# Fitting an antibody to a basic surface of an AlpA family protein

A surface rich in lysine and arginine is a demanding one to bind, because charged groups give up their water reluctantly and need well-placed partners in return. The site considered here, on an AlpA family phage regulatory protein from Alteromonas, mixes such groups with exposed backbone and nonpolar side chains. The binder is an antibody Fv. All structures and outcomes below are predictions from a structural model, plausible but untested by experiment.

Target sequence: MTHIPHLKILRKSEVAETLGISLSGVREKTVHGLLPPFISLGPKKIGYLSHEIQAVISALSVGQGDEEIRKLISELVGKRKQYSEAITQSLFRPVGAEL

Starting design: VH: QVQLQESGPGLVKPSETLSLTCTVSGGSISRSDYYWGWIRQPPGKGLEWIGSIYYKGYTRYNPSLKSRVTISVDTSKNQFSLKMNSMTAADTAVYYCARERYGDDDDDGSAYYIYFDYWGQGTLVTVSS VL: QSALTQPPSVSGAPGQRVAISCTGSSANINPSNSVHWYQQLPRTAPKLLIYGDDKRPSGVPDRFSGSQSGTSASLVITGLQPEDEADYFCQSYNWLIGAWVFGTGTKVTVL

Structure prediction before any mutation:
Amino acid sequence: MTHIPHLKILRKSEVAETLGISLSGVREKTVHGLLPPFISLGPKKIGYLSHEIQAVISALSVGQGDEEIRKLISELVGKRKQYSEAITQSLFRPVGAEL
Amino acid sequence: QVQLQESGPGLVKPSETLSLTCTVSGGSISRSDYYWGWIRQPPGKGLEWIGSIYYKGYTRYNPSLKSRVTISVDTSKNQFSLKMNSMTAADTAVYYCARERYGDDDDDGSAYYIYFDYWGQGTLVTVSS
Amino acid sequence: QSALTQPPSVSGAPGQRVAISCTGSSANINPSNSVHWYQQLPRTAPKLLIYGDDKRPSGVPDRFSGSQSGTSASLVITGLQPEDEADYFCQSYNWLIGAWVFGTGTKVTVL
Repeated sequence: MTHIPHLKILRKSEVAETLGISLSGVREKTVHGLLPPFISLGPKKIGYLSHEIQAVISALSVGQGDEEIRKLISELVGKRKQYSEAITQSLFRPVGAEL
Repeated sequence: QVQLQESGPGLVKPSETLSLTCTVSGGSISRSDYYWGWIRQPPGKGLEWIGSIYYKGYTRYNPSLKSRVTISVDTSKNQFSLKMNSMTAADTAVYYCARERYGDDDDDGSAYYIYFDYWGQGTLVTVSS
Repeated sequence: QSALTQPPSVSGAPGQRVAISCTGSSANINPSNSVHWYQQLPRTAPKLLIYGDDKRPSGVPDRFSGSQSGTSASLVITGLQPEDEADYFCQSYNWLIGAWVFGTGTKVTVL
């Protein structure tokens, strides 16, 4: 069974609080490829996926360095389409279908 | 005000390696708010980003060029450099260095901006036997 | 990655309005991914003209304006002057792959 994370969008201030850093720190980490790419929420509005932020915290908690974190982020981004498709398929399955 | 100046040979033989240096003056390369980029322009054509470097050594490269490009930085000389292997006639271009600036509107929801705010004057590199 | 698409040329008489379009995929141009514009006068380096879709750096006249909608951006020059005859390039940054993308360029001719 594929585990699909609970999708939640965090504002920049919530990411900063979660990481214990400043808003400018969130921007710098994003630009350096040390946080997952933000997602668009409308004209000049962005947010971050909570489960991707949690994955970065997990990597930090075991002492992973910048290159390991960049590799993790690449993997997280690569799963975005897979999770989107899995959720969409679940929403449109006929009642009582098994998969 | 920050100024950027490209230097290096104007003529390179086919299959050889191009080596260019950009000297930054009027400001420090060792700034957390800037990246330093290389862009090229074939005669009469458009602009192509080659790659960029952060002063601590983190690099980004154009995927189409990545296999033959190396960008490095020497903070003690306030310089960054481009090496491009296996040059061909298609690589004949004006090569620019430029400063990348990033920021936002300091609002919780605002998107980030990254753009080239200062450019060097460019140096023509011709690949010819 | 492909270049952002611009018309090859536009022209206008002095005092007229010209507009330059810049289109790309949703990965390159979207509401949260700004477009920047550069002016390249003949035989010179590019110079920043507009950043963040619509912001003018110091020294750029207010007859230059930019906007973005959907997967398209636009540069407008009002009150066209002879010195505006140049090439104009749009640019965006693809945050998913960490790469810059330039437009194909537009030559503005002042008649």

Heavy- and light-chain residues carry the prefixes H: and L:, target residues carry none, and numbering is sequential along each chain. Each design is made from, and compared with, the best so far, called the reference.

1. H:Y58->S removes a CDR-H2 ring lying against H32 and R70, while H:G103->D replaces a CDR-H3 glycine that grazes R27. The predicted binding call is a large loss. Serine only brushes E28 and H32, and aspartate finds no lasting partner. Either the missing ring or reduced loop flexibility could be responsible.

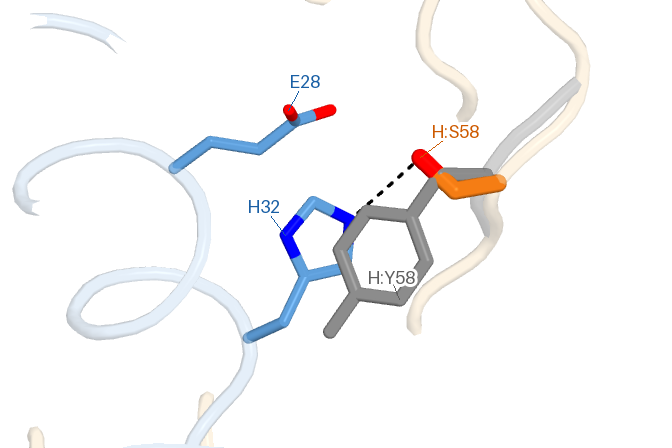
H:Y58->S near E28 and H32, with the old binder laid onto the new pose, the old side chain gray, the new one orange and target residues blue. Only one of the repeated predictions is pictured each time, with dashes for its possible hydrogen bonds; the text counts only contacts that most of the models share.

2. H:S32->G alters a CDR-H1 residue skirting E28, and H:S110->E replaces a CDR-H3 serine that hydrogen-bonds to K12 through both backbone and side chain. The computed outcome is a large loss of binding. Glutamate keeps neither bond, and the H:D107 backbone also releases K12. Despite its complementary charge, glutamate may fit this part of the loop poorly.

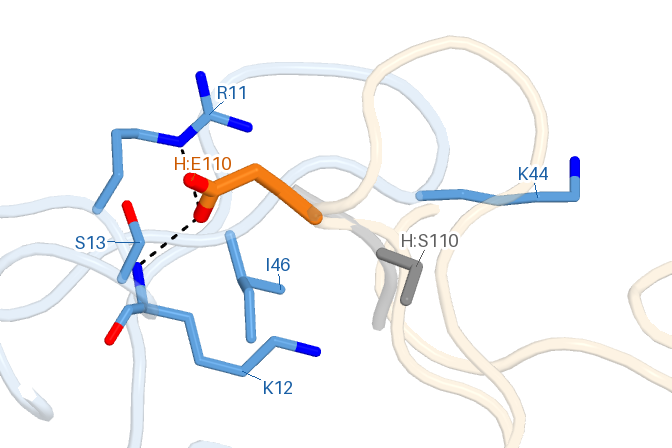
H:S110->E beside K12, K44 and I46.

3. H:D104->S removes a CDR-H3 carboxylate bridging K12 and R27, and L:L96->G removes a CDR-L3 side chain resting on P37. The pair is predicted to hurt binding. Serine retains only a hydrogen bond to K12, and glycine scarcely reaches P37, so lost charge pairing and lost packing may both contribute.

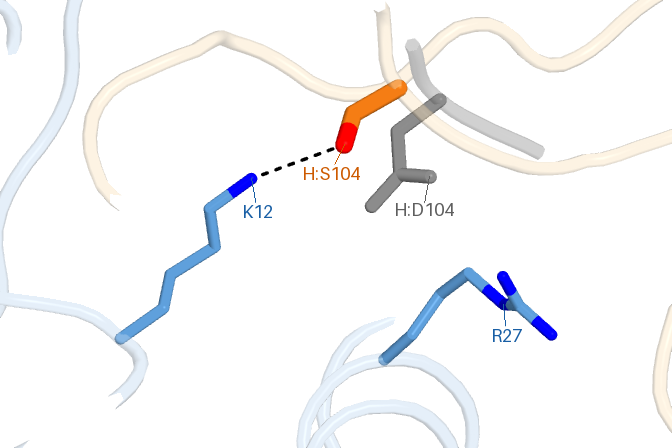
H:D104->S with K12 and R27.

4. H:R60->F replaces a CDR-H2 arginine bonded to the V31 backbone, and H:I114->L reshapes a CDR-H3 side chain packed against V31. When both enter the reference, modelled binding declines sharply. Phenylalanine lies against H32 and leucine still meets V31, so the contacts do not readily explain so large an effect.

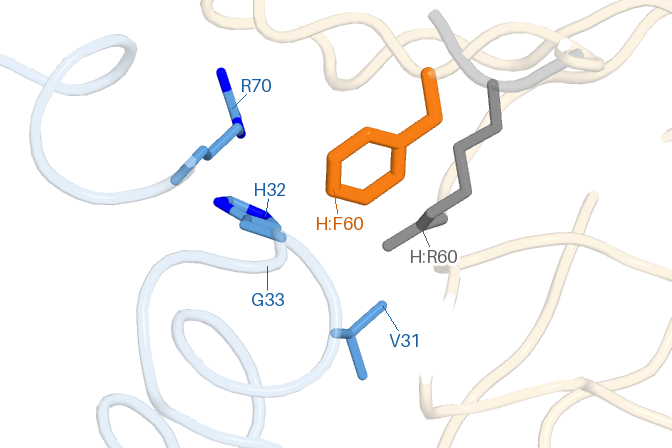
H:R60->F near V31, H32 and R70.

5. H:D106->R reverses a CDR-H3 charge paired with R27. L:S32->W enlarges a CDR-L1 serine that hydrogen-bonds to S40 and the backbone of G42 and K45. The binder is expected to bind far less tightly. No reliable pose emerges, leaving repulsion by R27 and crowding near S40 as conjectures.

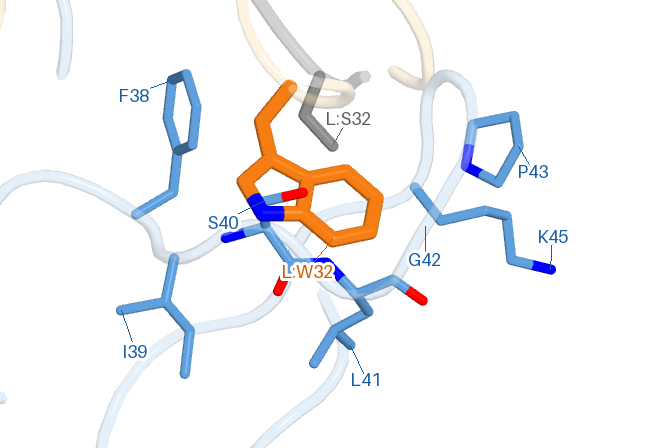
L:S32->W laid onto the earlier pose, near S40, G42 and K45.

6. H:Y102->F takes the hydroxyl from a CDR-H3 ring touching R27, E28 and V31, and L:G98->Q extends a CDR-L3 position with no persistent contact. In silico, affinity improves, and this design becomes the reference. Phenylalanine stays on V31, while glutamine hydrogen-bonds to that residue's backbone. The added bond and a less polar ring are both plausible causes.

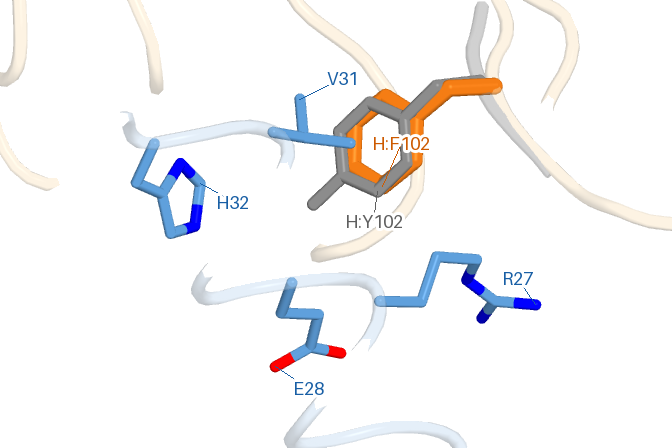
H:Y102->F with R27, E28 and V31.

7. H:D104->E lengthens the acid bridging K12 and R27, and H:I114->G deletes a side chain now only grazing V31. The predicted call is a large loss of binding. The complex cannot be placed with confidence. A displaced carboxylate or a less supported CDR-H3 might be to blame.

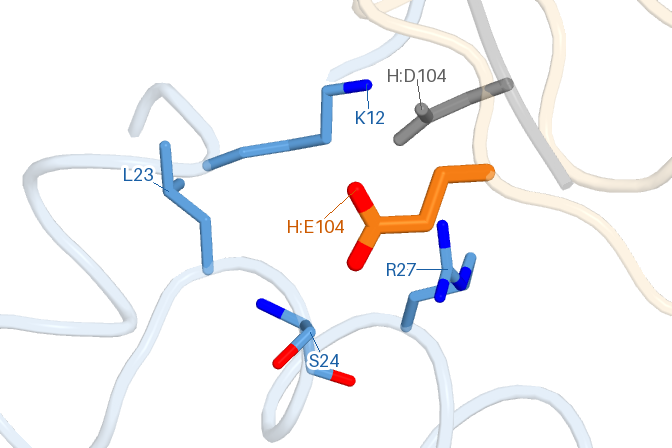
H:D104->E laid onto the earlier pose, near K12 and R27.

8. H:R60->K exchanges the base bonded to the V31 backbone, and L:W100->S shrinks a CDR-L3 residue with no regular target partner. The modelled outcome is a gain in binding, and both mutations are carried forward. Lysine keeps the bond and, unlike the earlier phenylalanine, the charge; serine makes no lasting contact. These contacts leave the gain unexplained.

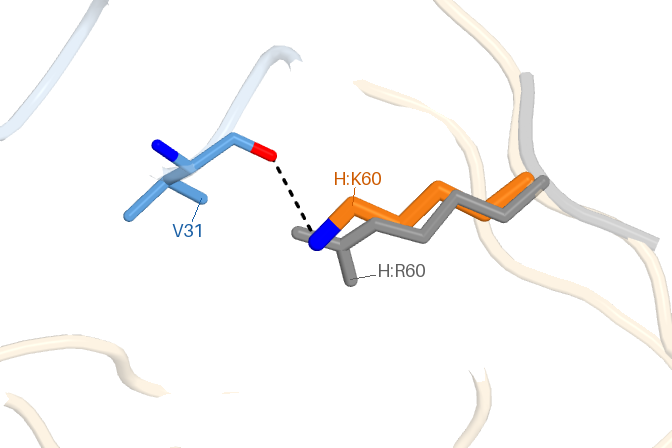
H:R60->K beside V31.

9. H:G109->D and H:A111->P alter CDR-H3 residues that pair, backbone to backbone, with I46 and K44 respectively. The change is predicted to help binding, and both join the reference. Aspartate preserves the I46 bond, lies against R11 and forms a salt bridge with K45. Proline, lacking an amide hydrogen, loses its bond but still touches K44. Added charge pairing or a stiffer loop may outweigh that cost.

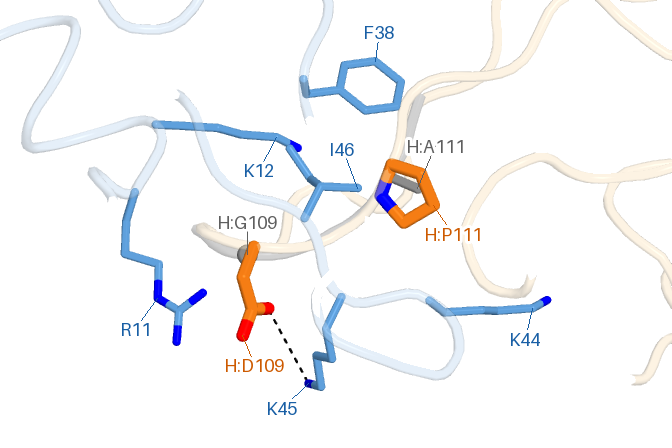
H:G109->D and H:A111->P with R11, K44, K45 and I46.

10. H:Y58->F removes a hydroxyl now bonded to R70, and H:Y112->A removes a CDR-H3 ring set among K12, R27, T30 and F38. With both introduced, predicted binding holds steady, and the reference stands. Phenylalanine still covers H32 and R70, suggesting that the ring matters more than its hydroxyl. Alanine hardly reaches the target, though salt bridges gained by H:D106 and H:D107 may compensate.

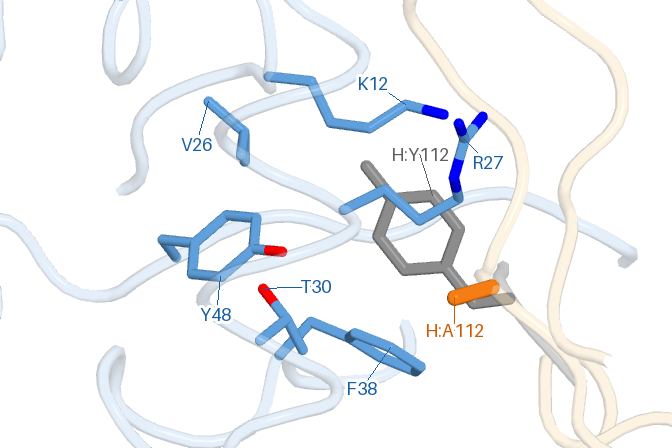
H:Y112->A among K12, R27, T30 and F38.

11. L:S32->I replaces the serine bonded to S40, G42 and K45, and L:W95->M replaces a CDR-L3 ring spanning T30, V31 and F38. The binder is expected to bind less tightly. Isoleucine meets F38, S40 and I46 without hydrogen bonds, and methionine keeps only F38. The new packing probably cannot repay what is lost.

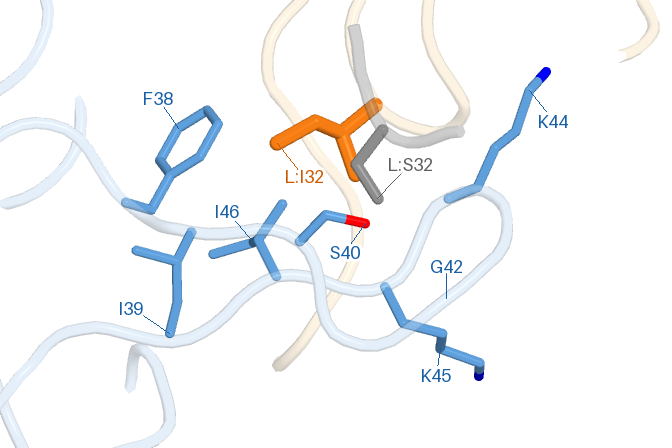
L:S32->I near F38, S40 and I46.

12. H:D107->H changes a CDR-H3 residue that holds K12 through its backbone, and H:Y112->L replaces the ring between K12, R27, T30 and F38. In silico, affinity is on par with the reference, which is retained. Histidine keeps the backbone bond and leucine touches R27 and F38, which may be all these positions need to supply.

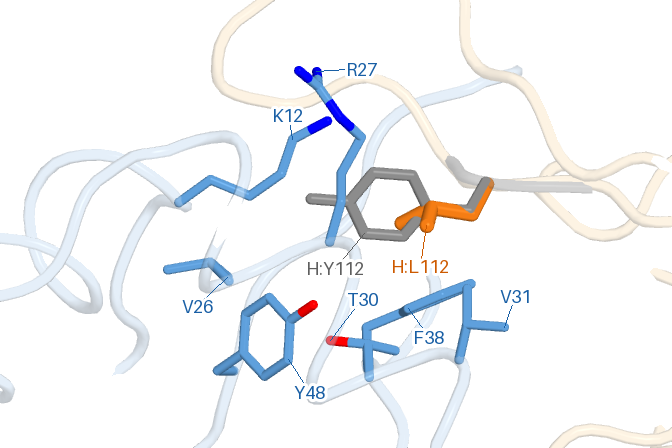
H:Y112->L with K12, R27, T30 and F38.

13. H:Y35->R replaces a CDR-H1 tyrosine that covers V31 and H32 and hydrogen-bonds to the latter. H:S110->D replaces the serine bonded to K12. The computed binding call is a large loss. Arginine touches H32 but bonds to the V31 backbone instead, and aspartate holds K12 by backbone alone. The lost ring may matter, as may a poor fit for acids at H:110, consistent with design 2.

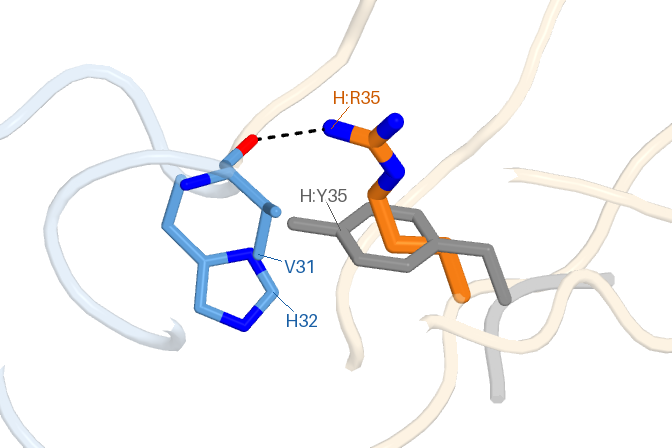
H:Y35->R beside V31 and H32.

14. H:D108->Q neutralizes a CDR-H3 acid that touches R11 and bonds to K12 and S13, while L:N30->T alters a CDR-L1 residue at the edge of S40. The predicted outcome is no real change in binding, and neither is kept. Glutamine still bonds to S13 and reaches L23, suggesting that a neutral polar group can serve here.

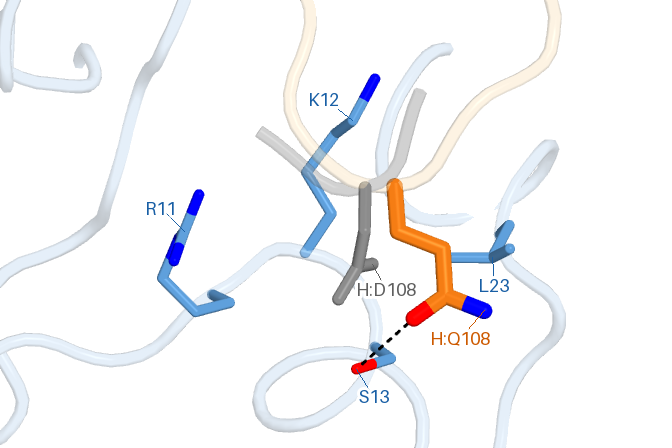
H:D108->Q with R11, K12, S13 and L23.

15. H:D104->T removes the acid between K12 and R27, and L:S32->F replaces the serine bonded to S40 and nearby backbone. The pair is predicted to hurt binding severely. Threonine merely hydrogen-bonds to K12, and phenylalanine lies across F38, I39, S40 and I46. Packing again seems a poor substitute for polar contacts, although neither mutation is isolated.

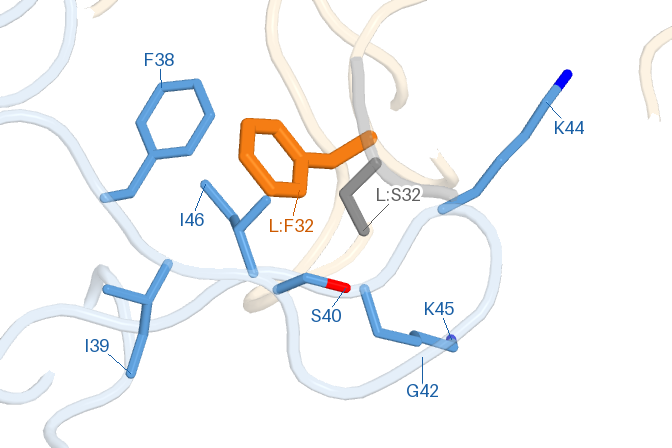
L:S32->F against F38, I39, S40 and I46.

16. H:D104->E lengthens the same bridging acid, and H:Y112->K replaces the ring that also touches K12 and R27. When these enter the reference, modelled binding declines. Glutamate forms neither salt bridge, while lysine meets R27, T30 and F38 but brings its charge close to K12. Misplaced negative charge and added repulsion are both likely costs.

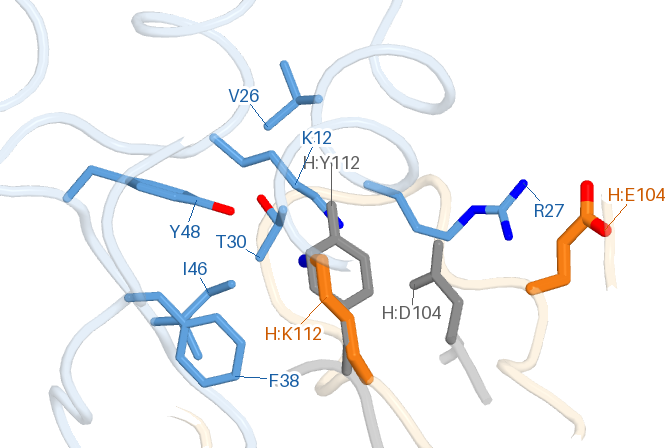
H:Y112->K and H:D104->E near K12, R27, T30 and F38.

17. H:D108->E extends the acid beside R11, K12 and S13, and H:P111->L replaces the proline resting on K44. The binder is expected to bind about as tightly, so the reference stands. Glutamate forms a salt bridge with R11 while bonding to K12 and S13, and leucine stays on K44. Each apparently covers its predecessor's role.

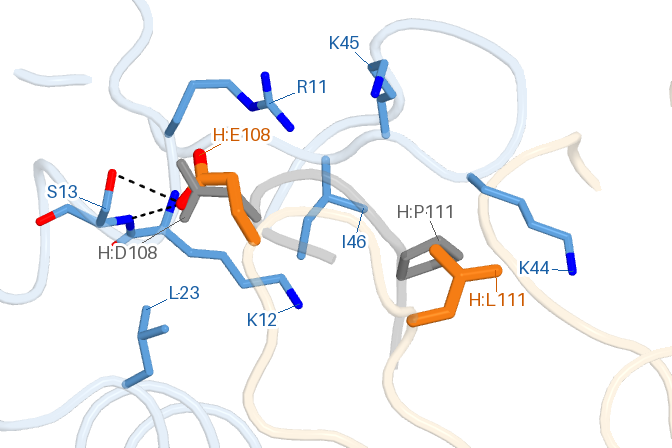
H:D108->E and H:P111->L with R11, K12, S13 and K44.

18. H:D109->G removes the acid paired with K45, and H:Y112->I replaces the ring among K12, R27, T30 and F38. In silico, affinity roughly matches the reference, which is kept. Glycine preserves the I46 backbone bond, and isoleucine meets R27, T30 and F38. The K45 salt bridge thus appears dispensable, as does the proline in design 17, leaving the source of the gain in design 9 unresolved.

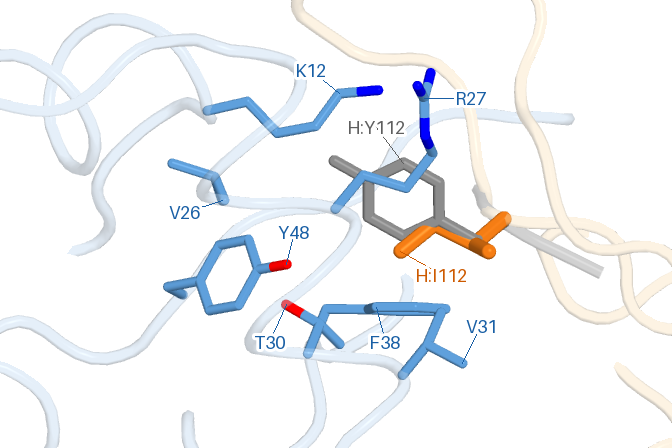
H:Y112->I among R27, T30 and F38.

The best design overall is design 9, which carries H:R60->K, H:Y102->F, H:G109->D, H:A111->P, L:G98->Q and L:W100->S and is predicted to bind far better than the starting design.

Final sequence: VH: QVQLQESGPGLVKPSETLSLTCTVSGGSISRSDYYWGWIRQPPGKGLEWIGSIYYKGYTKYNPSLKSRVTISVDTSKNQFSLKMNSMTAADTAVYYCARERFGDDDDDDSPYYIYFDYWGQGTLVTVSS VL: QSALTQPPSVSGAPGQRVAISCTGSSANINPSNSVHWYQQLPRTAPKLLIYGDDKRPSGVPDRFSGSQSGTSASLVITGLQPEDEADYFCQSYNWLIQASVFGTGTKVTVL

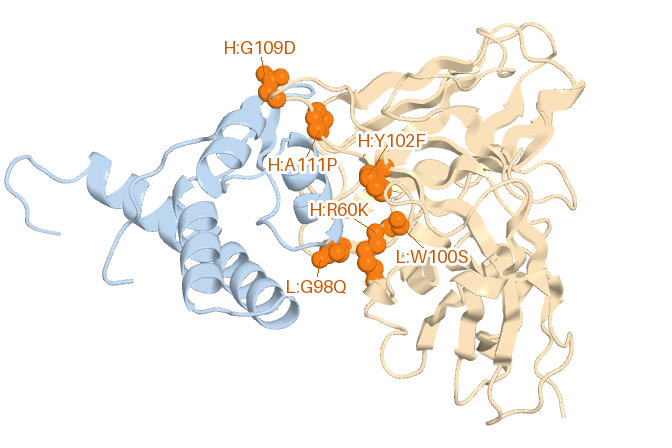
The whole final complex, with the target pale blue, the binder pale orange and side chains that differ from the start as orange spheres.

The predictions favor a binder that meets the basic part of this target with an acidic CDR-H3 of precise geometry. They prefer aspartate at H:104, between K12 and R27, and serine at H:110 beside K12, with the neighboring backbone paired to I46. At L:32 they prefer a small hydroxyl able to bond to S40 and the backbone of G42 and K45. Around V31, H32 and F38, they favor aromatic rings at H:35, H:58, H:102 and L:95, supported by a basic residue at H:60 and isoleucine at H:114. Because the mutations come in pairs, each assignment is an inference, best supported where several designs agree, as at H:104 and L:32.

There is more latitude at H:107, H:108, H:109 and H:111. Even H:112, despite its broad contact, accepts alanine, leucine or isoleucine with little predicted change. The predictions disfavor bulky nonpolar groups at L:32, a longer or neutral residue at H:104, acids at H:110, and positive charge at H:106 or H:112. On this basic surface, the placement of a negative charge appears to matter more than the total.